# Nanobody variants against a bacterial acylphosphatase

The target was acylphosphatase from Teredinibacter turnerae, possibly a single domain of the protein. The site covered several strands, their adjoining loops and a helical region toward the C-terminus.

Target sequence: MIRHYRVRGKVQGVSFRANTRRRARALQLRGWVQNCEDGSVEACASGDESALEEFEQWLGRGPVWARVDSVQAKTLPETLIENEQAQYLLTEFRNLLST

Starting nanobody (VHH), 125 residues: QVQLQESGGGLVQAGGSLRLSCTTSGFTDDDYYISWFRQAPGEEREFVGEITWTFGSTRYADSVKGRFTISRDNAKNTFYLQMNSLKTEDTAVYYCARRLLLYYDISDEKFYDPWGQGTQVTVSS

Computed backbone of the complex, before any changes:
């Protein structure tokens, strides 16, 4: 399963991305996380549905000093894994630079 | 098939305004960005800005921040690029393109499919 997330609130400058990557790797999820110019955090995660449910619960809490106001989630088409570029993006969980 | 078509290009004096449209067809979901690019004669294609379909989140290149605004009209399946305070260096062919939410790298043209055909914007001094 592949899901996209947009996390809003006081979520930048509070180690959100680093802790997201740590949590995702502990759950054996693949994907990425990055800061967005509008102050939100964006992520994609791929793995088992139960692992994604735990990950989403954590995103709703965030690390110490974060304030999570909302988490928007969207399931992406499973057919994306047939694409070579998508397969490359899903080989690990990446903490990306801000855009 | 999924298609994009730009419109609204033309000739405008420096300091003027112009609004471009990007009409979408054949889209069956809402898991993408619509991005605007431009290409001046003899230059590489450059990112201008983008918007997500679902969330309305926007991002702009530094060269256009504060002057350009991207918006959408879900009822018309259309995205707009409002260009204000135009400069002669804004003269280019403007393109819209789709990038799926999975693809985070805005600089890699291979992550965009489809592309529109382009619309010419000419800013005279």
């Amino acid at each position: 399963m592949i899901r996209h997330y947009r996390v809003r609130g006081k979520v930048q400058g509070v180690s959100f991305r680093a802790n997201t990557r740590r949590r995702a790797r502990a759950l054996q999820l693949r994907g990425w996380v990055q800061n967005c110019e509008d102050g939100s955090v964006e992520a994609c995660a791929s793995g088992d549905e139960s692992a994604l449910e735990e990950f989403e619960q954590w995103l709703g809490r965030g690390p110490v000093w974060a304030r999570v106001d909302s988490v928007q989630a969207k399931t992406l088409p499973e057919t994306l894994i047939e694409n070579e570029q998508a397969q490359y993006l899903l080989t690990e969980f990446r903490n990306l630079l801000s855009t | 098939q999924v298609q994009l078509q730009e419109s609204g290009g033309g000739l405008v004096q420096a300091g003027g305004s112009l609004r471009l449209s990007c009409t979408t067809s054949g889209f069956t979901d809402d898991d993408y960005y619509i991005s605007w690019f431009r290409q001046a004669p003899g230059e590489e294609r450059e990112f201008v800005g983008e918007i997500t379909w679902t969330f309305g989140s926007t991002r702009y290149a530094d060269s256009v921040k504060g002057r350009f605004t991207i918006s959408r009209d879900n009822a018309k399946n259309t995205f707009y690029l409002q260009m204000n305070s135009l400069k002669t260096e804004d003269t280019a062919v403007y393109y819209c393109a789709r990038r799926l939410l999975l693809y985070y790298d805005i600089s890699d043209e291979k992550f965009y499919d489809p592309w529109g055909q382009g619309t010419q914007v000419t800013v005279s001094s």

All structures and binding changes here were computed by a model, and none was measured. Numbering runs sequentially along each chain and follows no antibody scheme. Each design was a single mutation of the baseline, the best nanobody up to that point.

## CDR2 and CDR3 around the target's His4

Mutating phenylalanine 55 to tyrosine in CDR2 raised computed binding. Phenylalanine had rested against the target's Arg6 and Gln72. Tyrosine kept both contacts and also reached target His4, with packing and a hydrogen bond, which suggested that a hydroxyl suited this polar strand surface. Elsewhere, binder Arg59 gained a salt bridge to target Glu37, while binder Ser57 lost a hydrogen bond to target Arg8. Tyr55 entered the baseline.

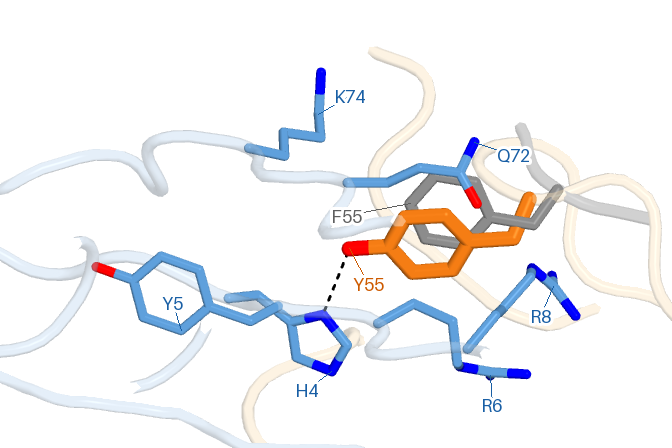
Phenylalanine 55 to tyrosine, with the old side chain in gray, the new one in orange and target residues, including His4, Arg6 and Gln72, in blue. In every panel, a dashed line is a polar contact in that particular model; some don't hold up in repeat predictions, and the text doesn't count them.

With tyrosine 55 changed to serine, the design ranked far lower. The short side chain only grazed the target's Arg6 and Arg8, giving up His4 and Gln72. A hydroxyl was apparently of little use without a ring to cover the strands and hold it in place. Tyr55 stayed.

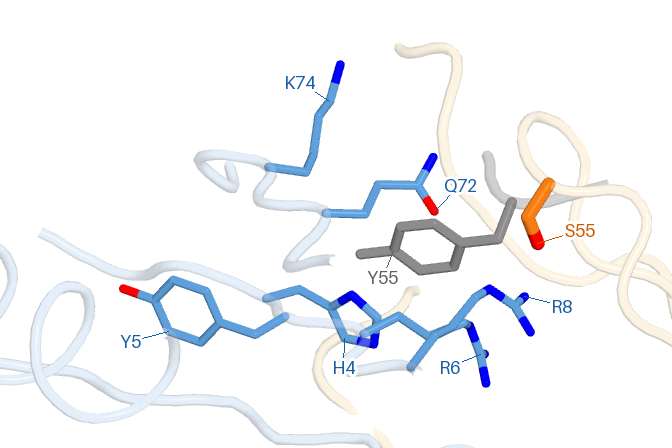
Tyrosine 55 to serine, beside target His4, Arg6, Arg8 and Gln72.

Leucine 101 to valine, in CDR3, gave a poorer predicted binder. Leucine had touched both His4 and Leu76 of the target, whereas valine, one carbon shorter, reached only His4. Binder Tyr55 also lost its hydrogen bond to that histidine. The ability to span the two target residues probably mattered, and leucine was retained.

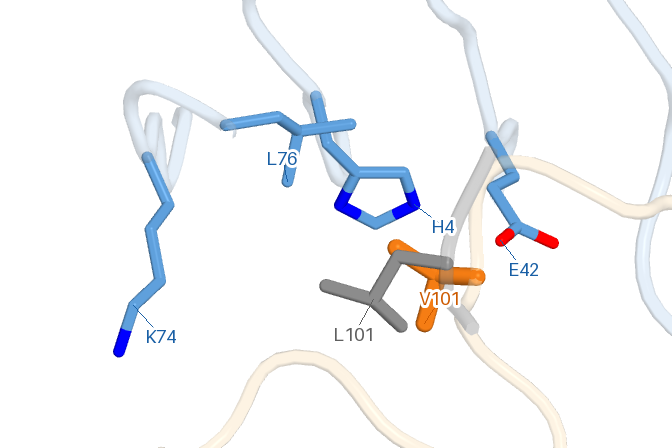
Leucine 101 to valine, with target His4, Glu42, Lys74 and Leu76.

When tyrosine 55 became lysine, computed binding fell sharply. The model could not place the nanobody reliably, so there were no new contacts to compare. Plausibly, a flexible positive chain was a poor substitute for a ring lying beside the target's positive Arg6. The mutation was dropped.

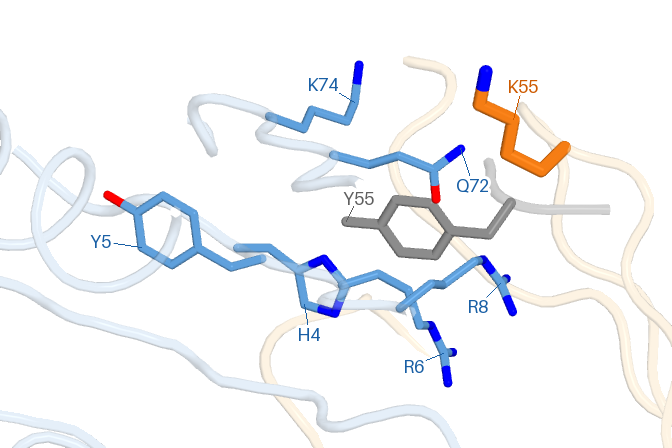
Tyrosine 55 to lysine, shown with target His4, Arg6, Arg8 and Lys74.

## CDR3 between the strands and the helical region

Tyrosine 103 to methionine left the ranking about level. Tyrosine had hydrogen-bonded to the target's Asn83 and lain against Gln85 and Leu89, and methionine kept only Gln85. New contacts from binder Asp31 to target Pro77 and from binder Leu102 to target Cys44 may have compensated, or the hydrogen bond may have contributed little. The baseline kept Tyr103.

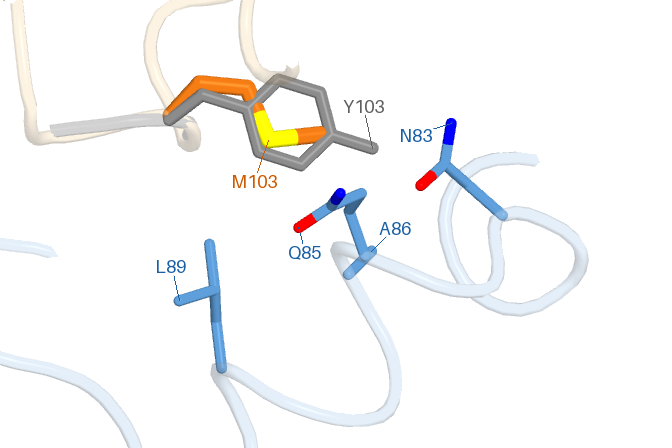
Tyrosine 103 to methionine, near target Asn83, Gln85, Ala86 and Leu89.

Changing tyrosine 104 to phenylalanine made the nanobody less likely to bind, by the model. The ring still sat against the target's Trp32, Leu89 and Leu96, but a backbone hydrogen bond with target Gln34 disappeared, as did a hydrogen bond from binder Arg59 to the backbone of target Thr99. The tyrosine hydroxyl had shown no direct partner in the baseline, so its role may have been indirect. Tyr104 remained.

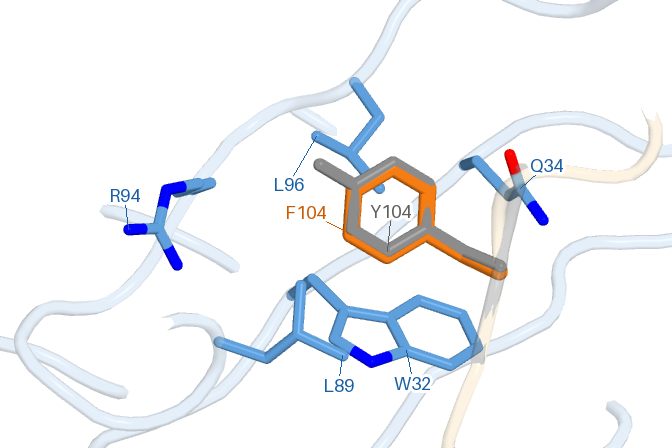
Tyrosine 104 to phenylalanine, among target Trp32, Gln34, Leu89 and Leu96.

The design with leucine 101 mutated to histidine ranked far worse and was set aside. Leucine's contacts with target His4 and Leu76 gave way to an uncertain placement of the whole nanobody. A rigid, polar ring may have fitted badly where an aliphatic chain had been, but no dependable structure supported that reading.

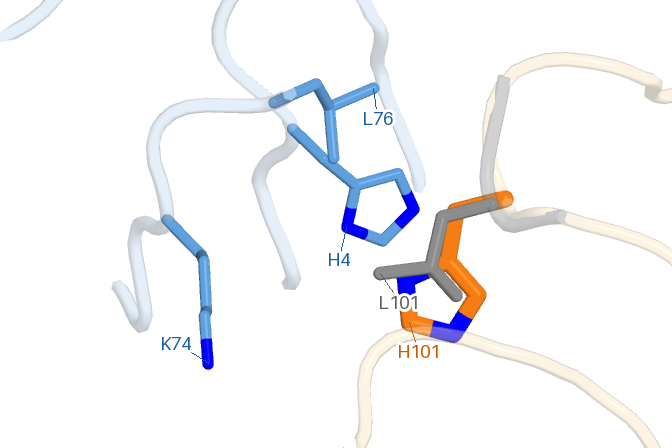
Leucine 101 to histidine, with target His4, Lys74 and Leu76.

Tyrosine 103 to aspartate sent computed binding down steeply. Here too, the model settled on no trustworthy arrangement. Tyrosine had covered the target's Gln85 and Leu89, and since methionine had been tolerated, the likely difficulty was a short, charged side chain that would be costly to shield from water. The baseline was unchanged.

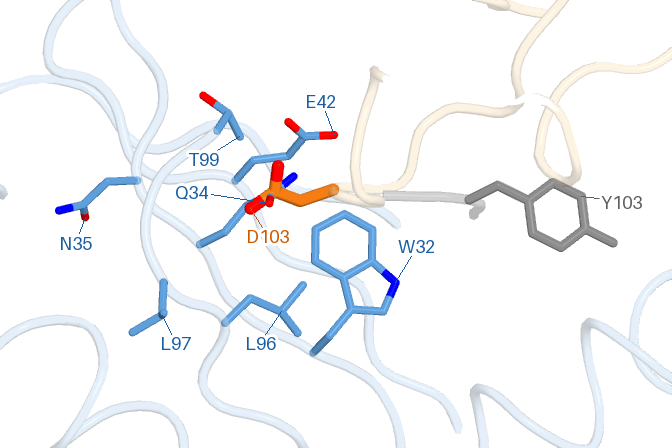
Tyrosine 103 to aspartate, with the variant laid onto the earlier design's pose and target Trp32, Gln34, Glu42 and Leu96 among the residues drawn.

Mutating tyrosine 103 to histidine produced a lower-ranking design. Histidine kept target Gln85 and exchanged Asn83 and Leu89 for Ala86 and Tyr88, forming hydrogen bonds with the latter. Meanwhile, binder Leu101 lost target Leu76, and binder Thr54 lost target Lys74. The new bonds seemed to come at the price of packing elsewhere, and histidine was not kept.

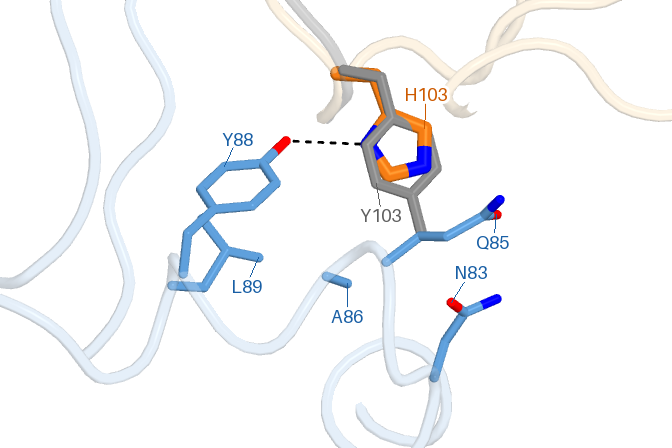
Tyrosine 103 to histidine, beside target Asn83, Gln85, Tyr88 and Leu89.

## The margins of the site

Serine 57 to histidine, in CDR2, lowered computed binding. Serine had only brushed the target's Arg6 and Asp38, while histidine lay against Arg6 and Arg8 and hydrogen-bonded to Arg8 and Asp38. Binder Arg59 lost its bond to the backbone of target Thr99, but overall the richer contacts did not explain the decline. Ser57 stayed.

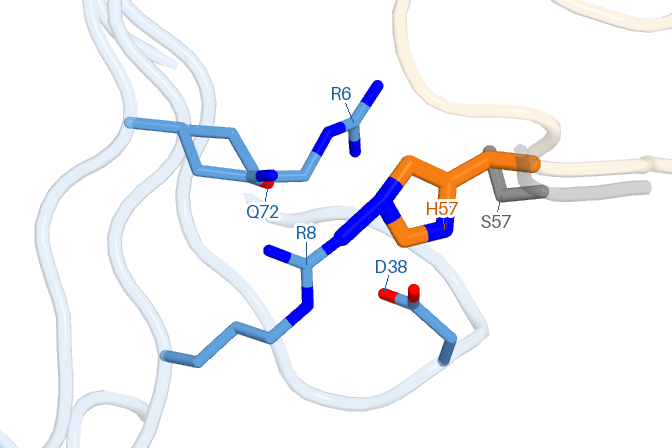
Serine 57 to histidine, facing target Arg6, Arg8 and Asp38.

Aspartate 31 to leucine, in CDR1, gave a better predicted binder. Both side chains touched the target's Lys74 and Leu76, so the gain probably came from matching a nonpolar residue to Leu76 and the hydrocarbon stem of Lys74. Binder Leu101 gained a backbone hydrogen bond with target His4, and binder Leu102 reached target Leu89. The design improved despite losing the salt bridge from binder Asp30 to target Lys74 and the hydrogen bond from binder Tyr103 to target Asn83. Leu31 joined Tyr55 in the baseline.

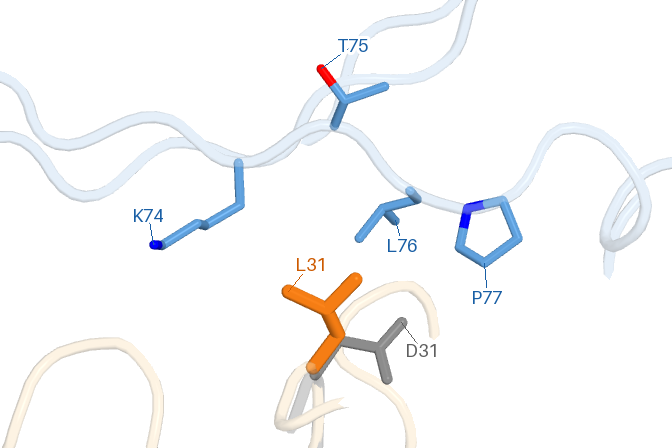
Aspartate 31 to leucine, alongside target Lys74, Thr75, Leu76 and Pro77.

With leucine 31 changed to isoleucine, the design ranked worse. Isoleucine held target Lys74 and Leu76 and added Pro77, but the contacts just gained by binder Leu101 and Leu102 vanished. Because the two side chains are isomers, shape was the likely cause: branching next to the backbone may have altered how the nanobody sat. Leu31 was kept.

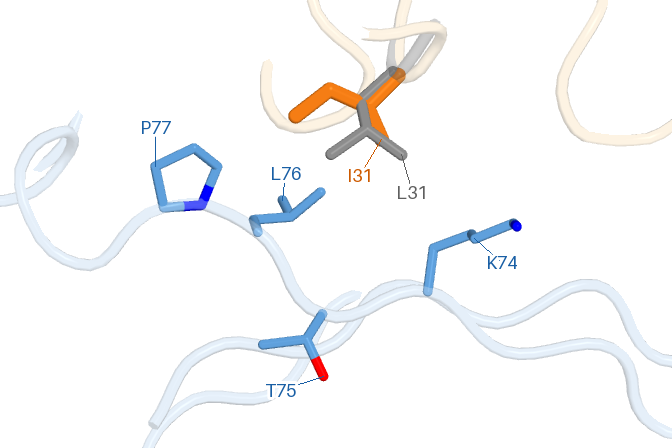
Leucine 31 to isoleucine, next to target Lys74, Leu76 and Pro77.

Lysine 110 to threonine, in CDR3, made binding more likely, by the model. Lysine had made only glancing contact with the target's Gln85. Threonine hydrogen-bonded to it, and binder Tyr103 gained contact with target Ala86. A short, neutral polar side chain appeared to suit this helical glutamine better than a long, charged one. The baseline now carried Leu31, Tyr55 and Thr110.

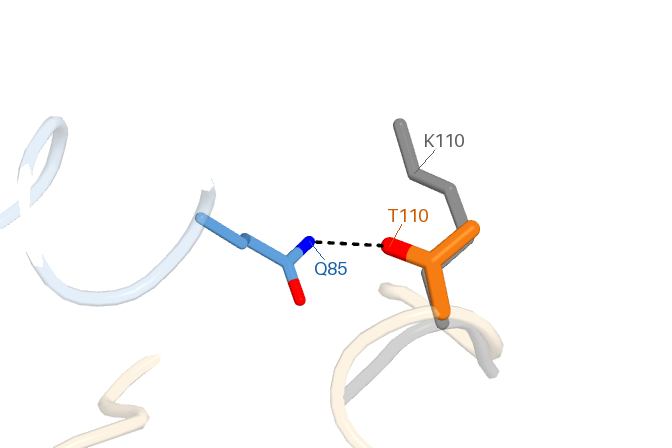
Lysine 110 to threonine, opposite target Gln85.

After mutation of leucine 31 to valine, computed binding went down. Like isoleucine, valine touched target Pro77 as well as Lys74 and Leu76. Binder Tyr55 lost contact with target Lys74, although polar contacts appeared elsewhere, including the salt bridge from binder Asp30 to that lysine. The contacts gave no clear explanation, but both β-branched residues had now ranked below leucine, which stayed.

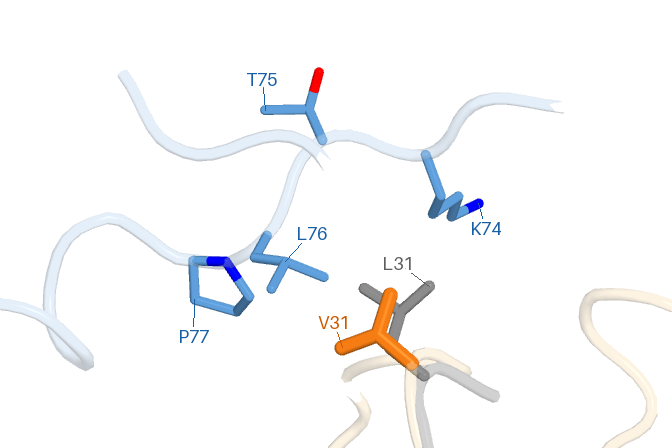
Leucine 31 to valine, with target Lys74, Leu76 and Pro77.

## CDR1 and CDR2 on the strand face

Tyrosine 55 to arginine gave a much poorer predicted binder. In this baseline, tyrosine lay across the target's His4, Arg6, Gln72 and Lys74, hydrogen-bonded to both the side chain and backbone of His4, and made a backbone hydrogen bond with Arg8. Arginine retained just a faint touch on Gln72. As with lysine, loss of the ring and repulsion from the target's basic residues were plausible causes. The mutation was not carried forward.

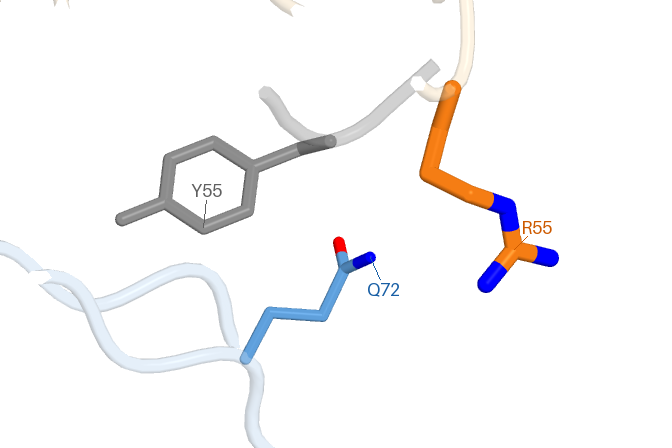
Tyrosine 55 to arginine near target Gln72, with the old binder laid onto the new pose.

Serine 57 to threonine left computed binding essentially unchanged. Serine had by now acquired a hydrogen bond to target Arg6, whereas threonine merely skimmed Arg6, Arg8 and Asp38. No other contacts changed, so that bond seemed to be worth little. The baseline kept serine.

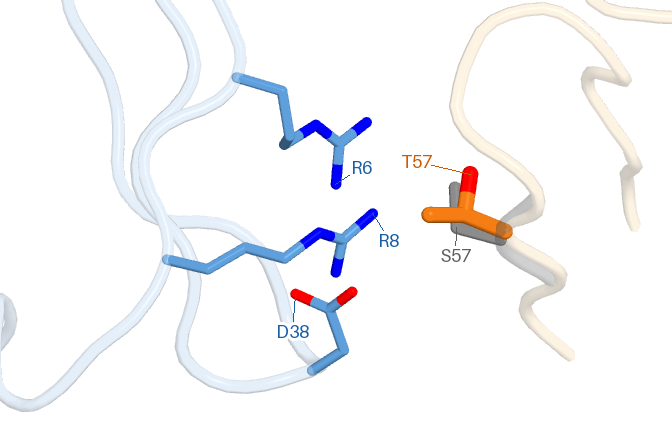
Serine 57 to threonine, near target Arg6, Arg8 and Asp38.

The design with tyrosine 33 changed to serine, in CDR1, ranked far lower. Tyrosine had hydrogen-bonded to the target's Arg6 and Glu42, while serine made no consistent contact. Binder Tyr55 also lost its bond to the target's His4 backbone and its contact with Lys74. Tyr33, which was retained, probably supplied both the reach to the charged pair and support for CDR2.

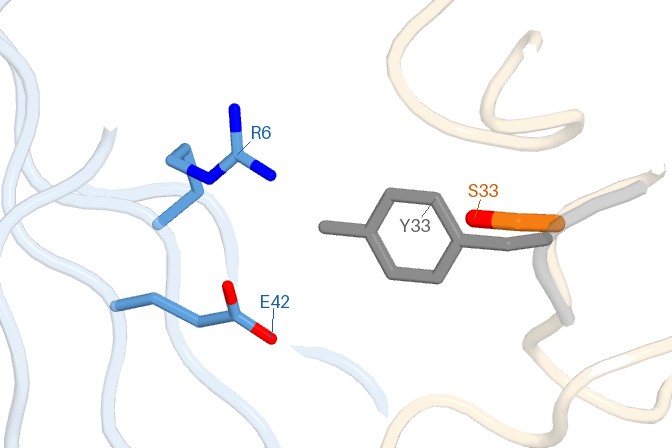
Tyrosine 33 to serine, with target Arg6 and Glu42.

Mutating threonine 54 to phenylalanine in CDR2 reduced computed binding. The ring kept threonine's contact with target Lys74 and added Ala73, but binder Tyr55 no longer touched Lys74. The larger side chain may have gained its surface at its neighbor's expense. Thr54 remained.

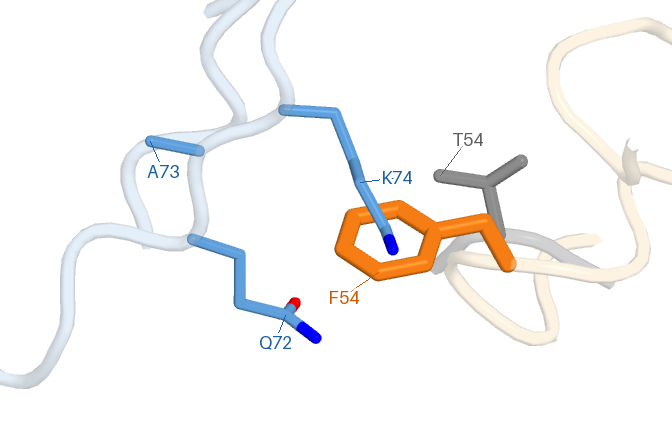
Threonine 54 to phenylalanine, beside target Gln72, Ala73 and Lys74.

## The nonpolar patch at the target's Trp32

With tyrosine 104 mutated to leucine, the nanobody was far less likely to bind, by the model. Tyrosine had nestled among target Trp32, Leu89 and Leu96, but the leucine design yielded no reliable complex to inspect. Set beside the smaller loss with phenylalanine, this suggested that nonpolar character alone was insufficient and that both ring and hydroxyl contributed. Tyr104 stayed.

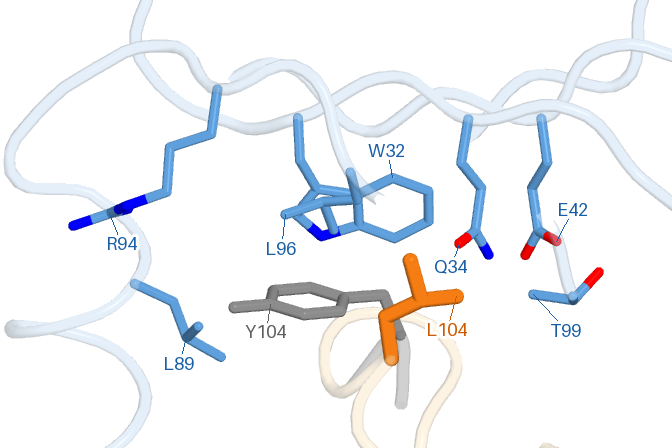
Tyrosine 104 to leucine, shown with target Trp32, Gln34, Leu89 and Leu96.

## The whole interface

The best design combined aspartate 31 to leucine, phenylalanine 55 to tyrosine and lysine 110 to threonine. It ranked far higher than the start, and its interface was predicted with confidence.

Final sequence: QVQLQESGGGLVQAGGSLRLSCTTSGFTDDLYYISWFRQAPGEEREFVGEITWTYGSTRYADSVKGRFTISRDNAKNTFYLQMNSLKTEDTAVYYCARRLLLYYDISDETFYDPWGQGTQVTVSS

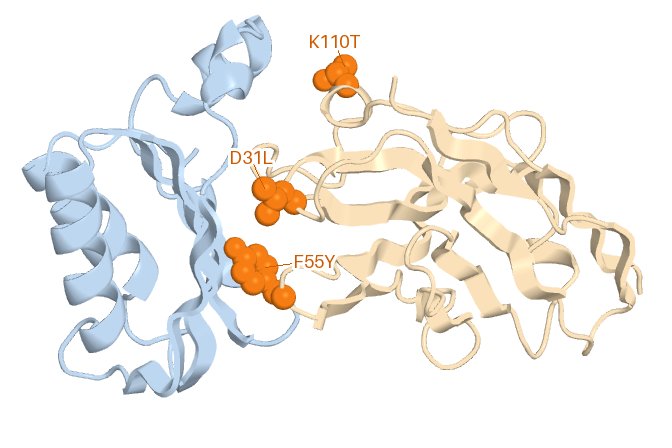
The whole final complex, with the target in pale blue, the binder in pale orange and the side chains that differ from the start as orange spheres.

On the target's strands, the predictions favored tyrosines at binder positions 33 and 55, the first reaching target Arg6 and Glu42, the second covering His4, Arg6, Gln72 and Lys74. Around target Leu76 they favored leucines at binder positions 31 and 101, ahead of every β-branched replacement tried.

Toward the helical region, the predictions favored binder Tyr104 against target Trp32, Leu89 and Leu96, and a small hydrogen-bonding residue, threonine, at binder position 110 beside target Gln85. Binder position 103 accepted tyrosine or methionine, and position 57 accepted serine or threonine. Binder Leu102 made broad nonpolar contact, and binder Arg59 and Lys65 formed salt bridges with target Glu37, although these positions were never varied.

The choices most strongly disfavored in the binder were serine at 33 or 55, a positive charge at 55, histidine at 101, aspartate at 103 and leucine at 104. Phenylalanine at 54 and histidine at 57 or 103 also ranked lower, despite making new contacts. Overall, the predictions favored tyrosines able to pack and hydrogen-bond together, leucines on the nonpolar surface, and small polar side chains at the margins.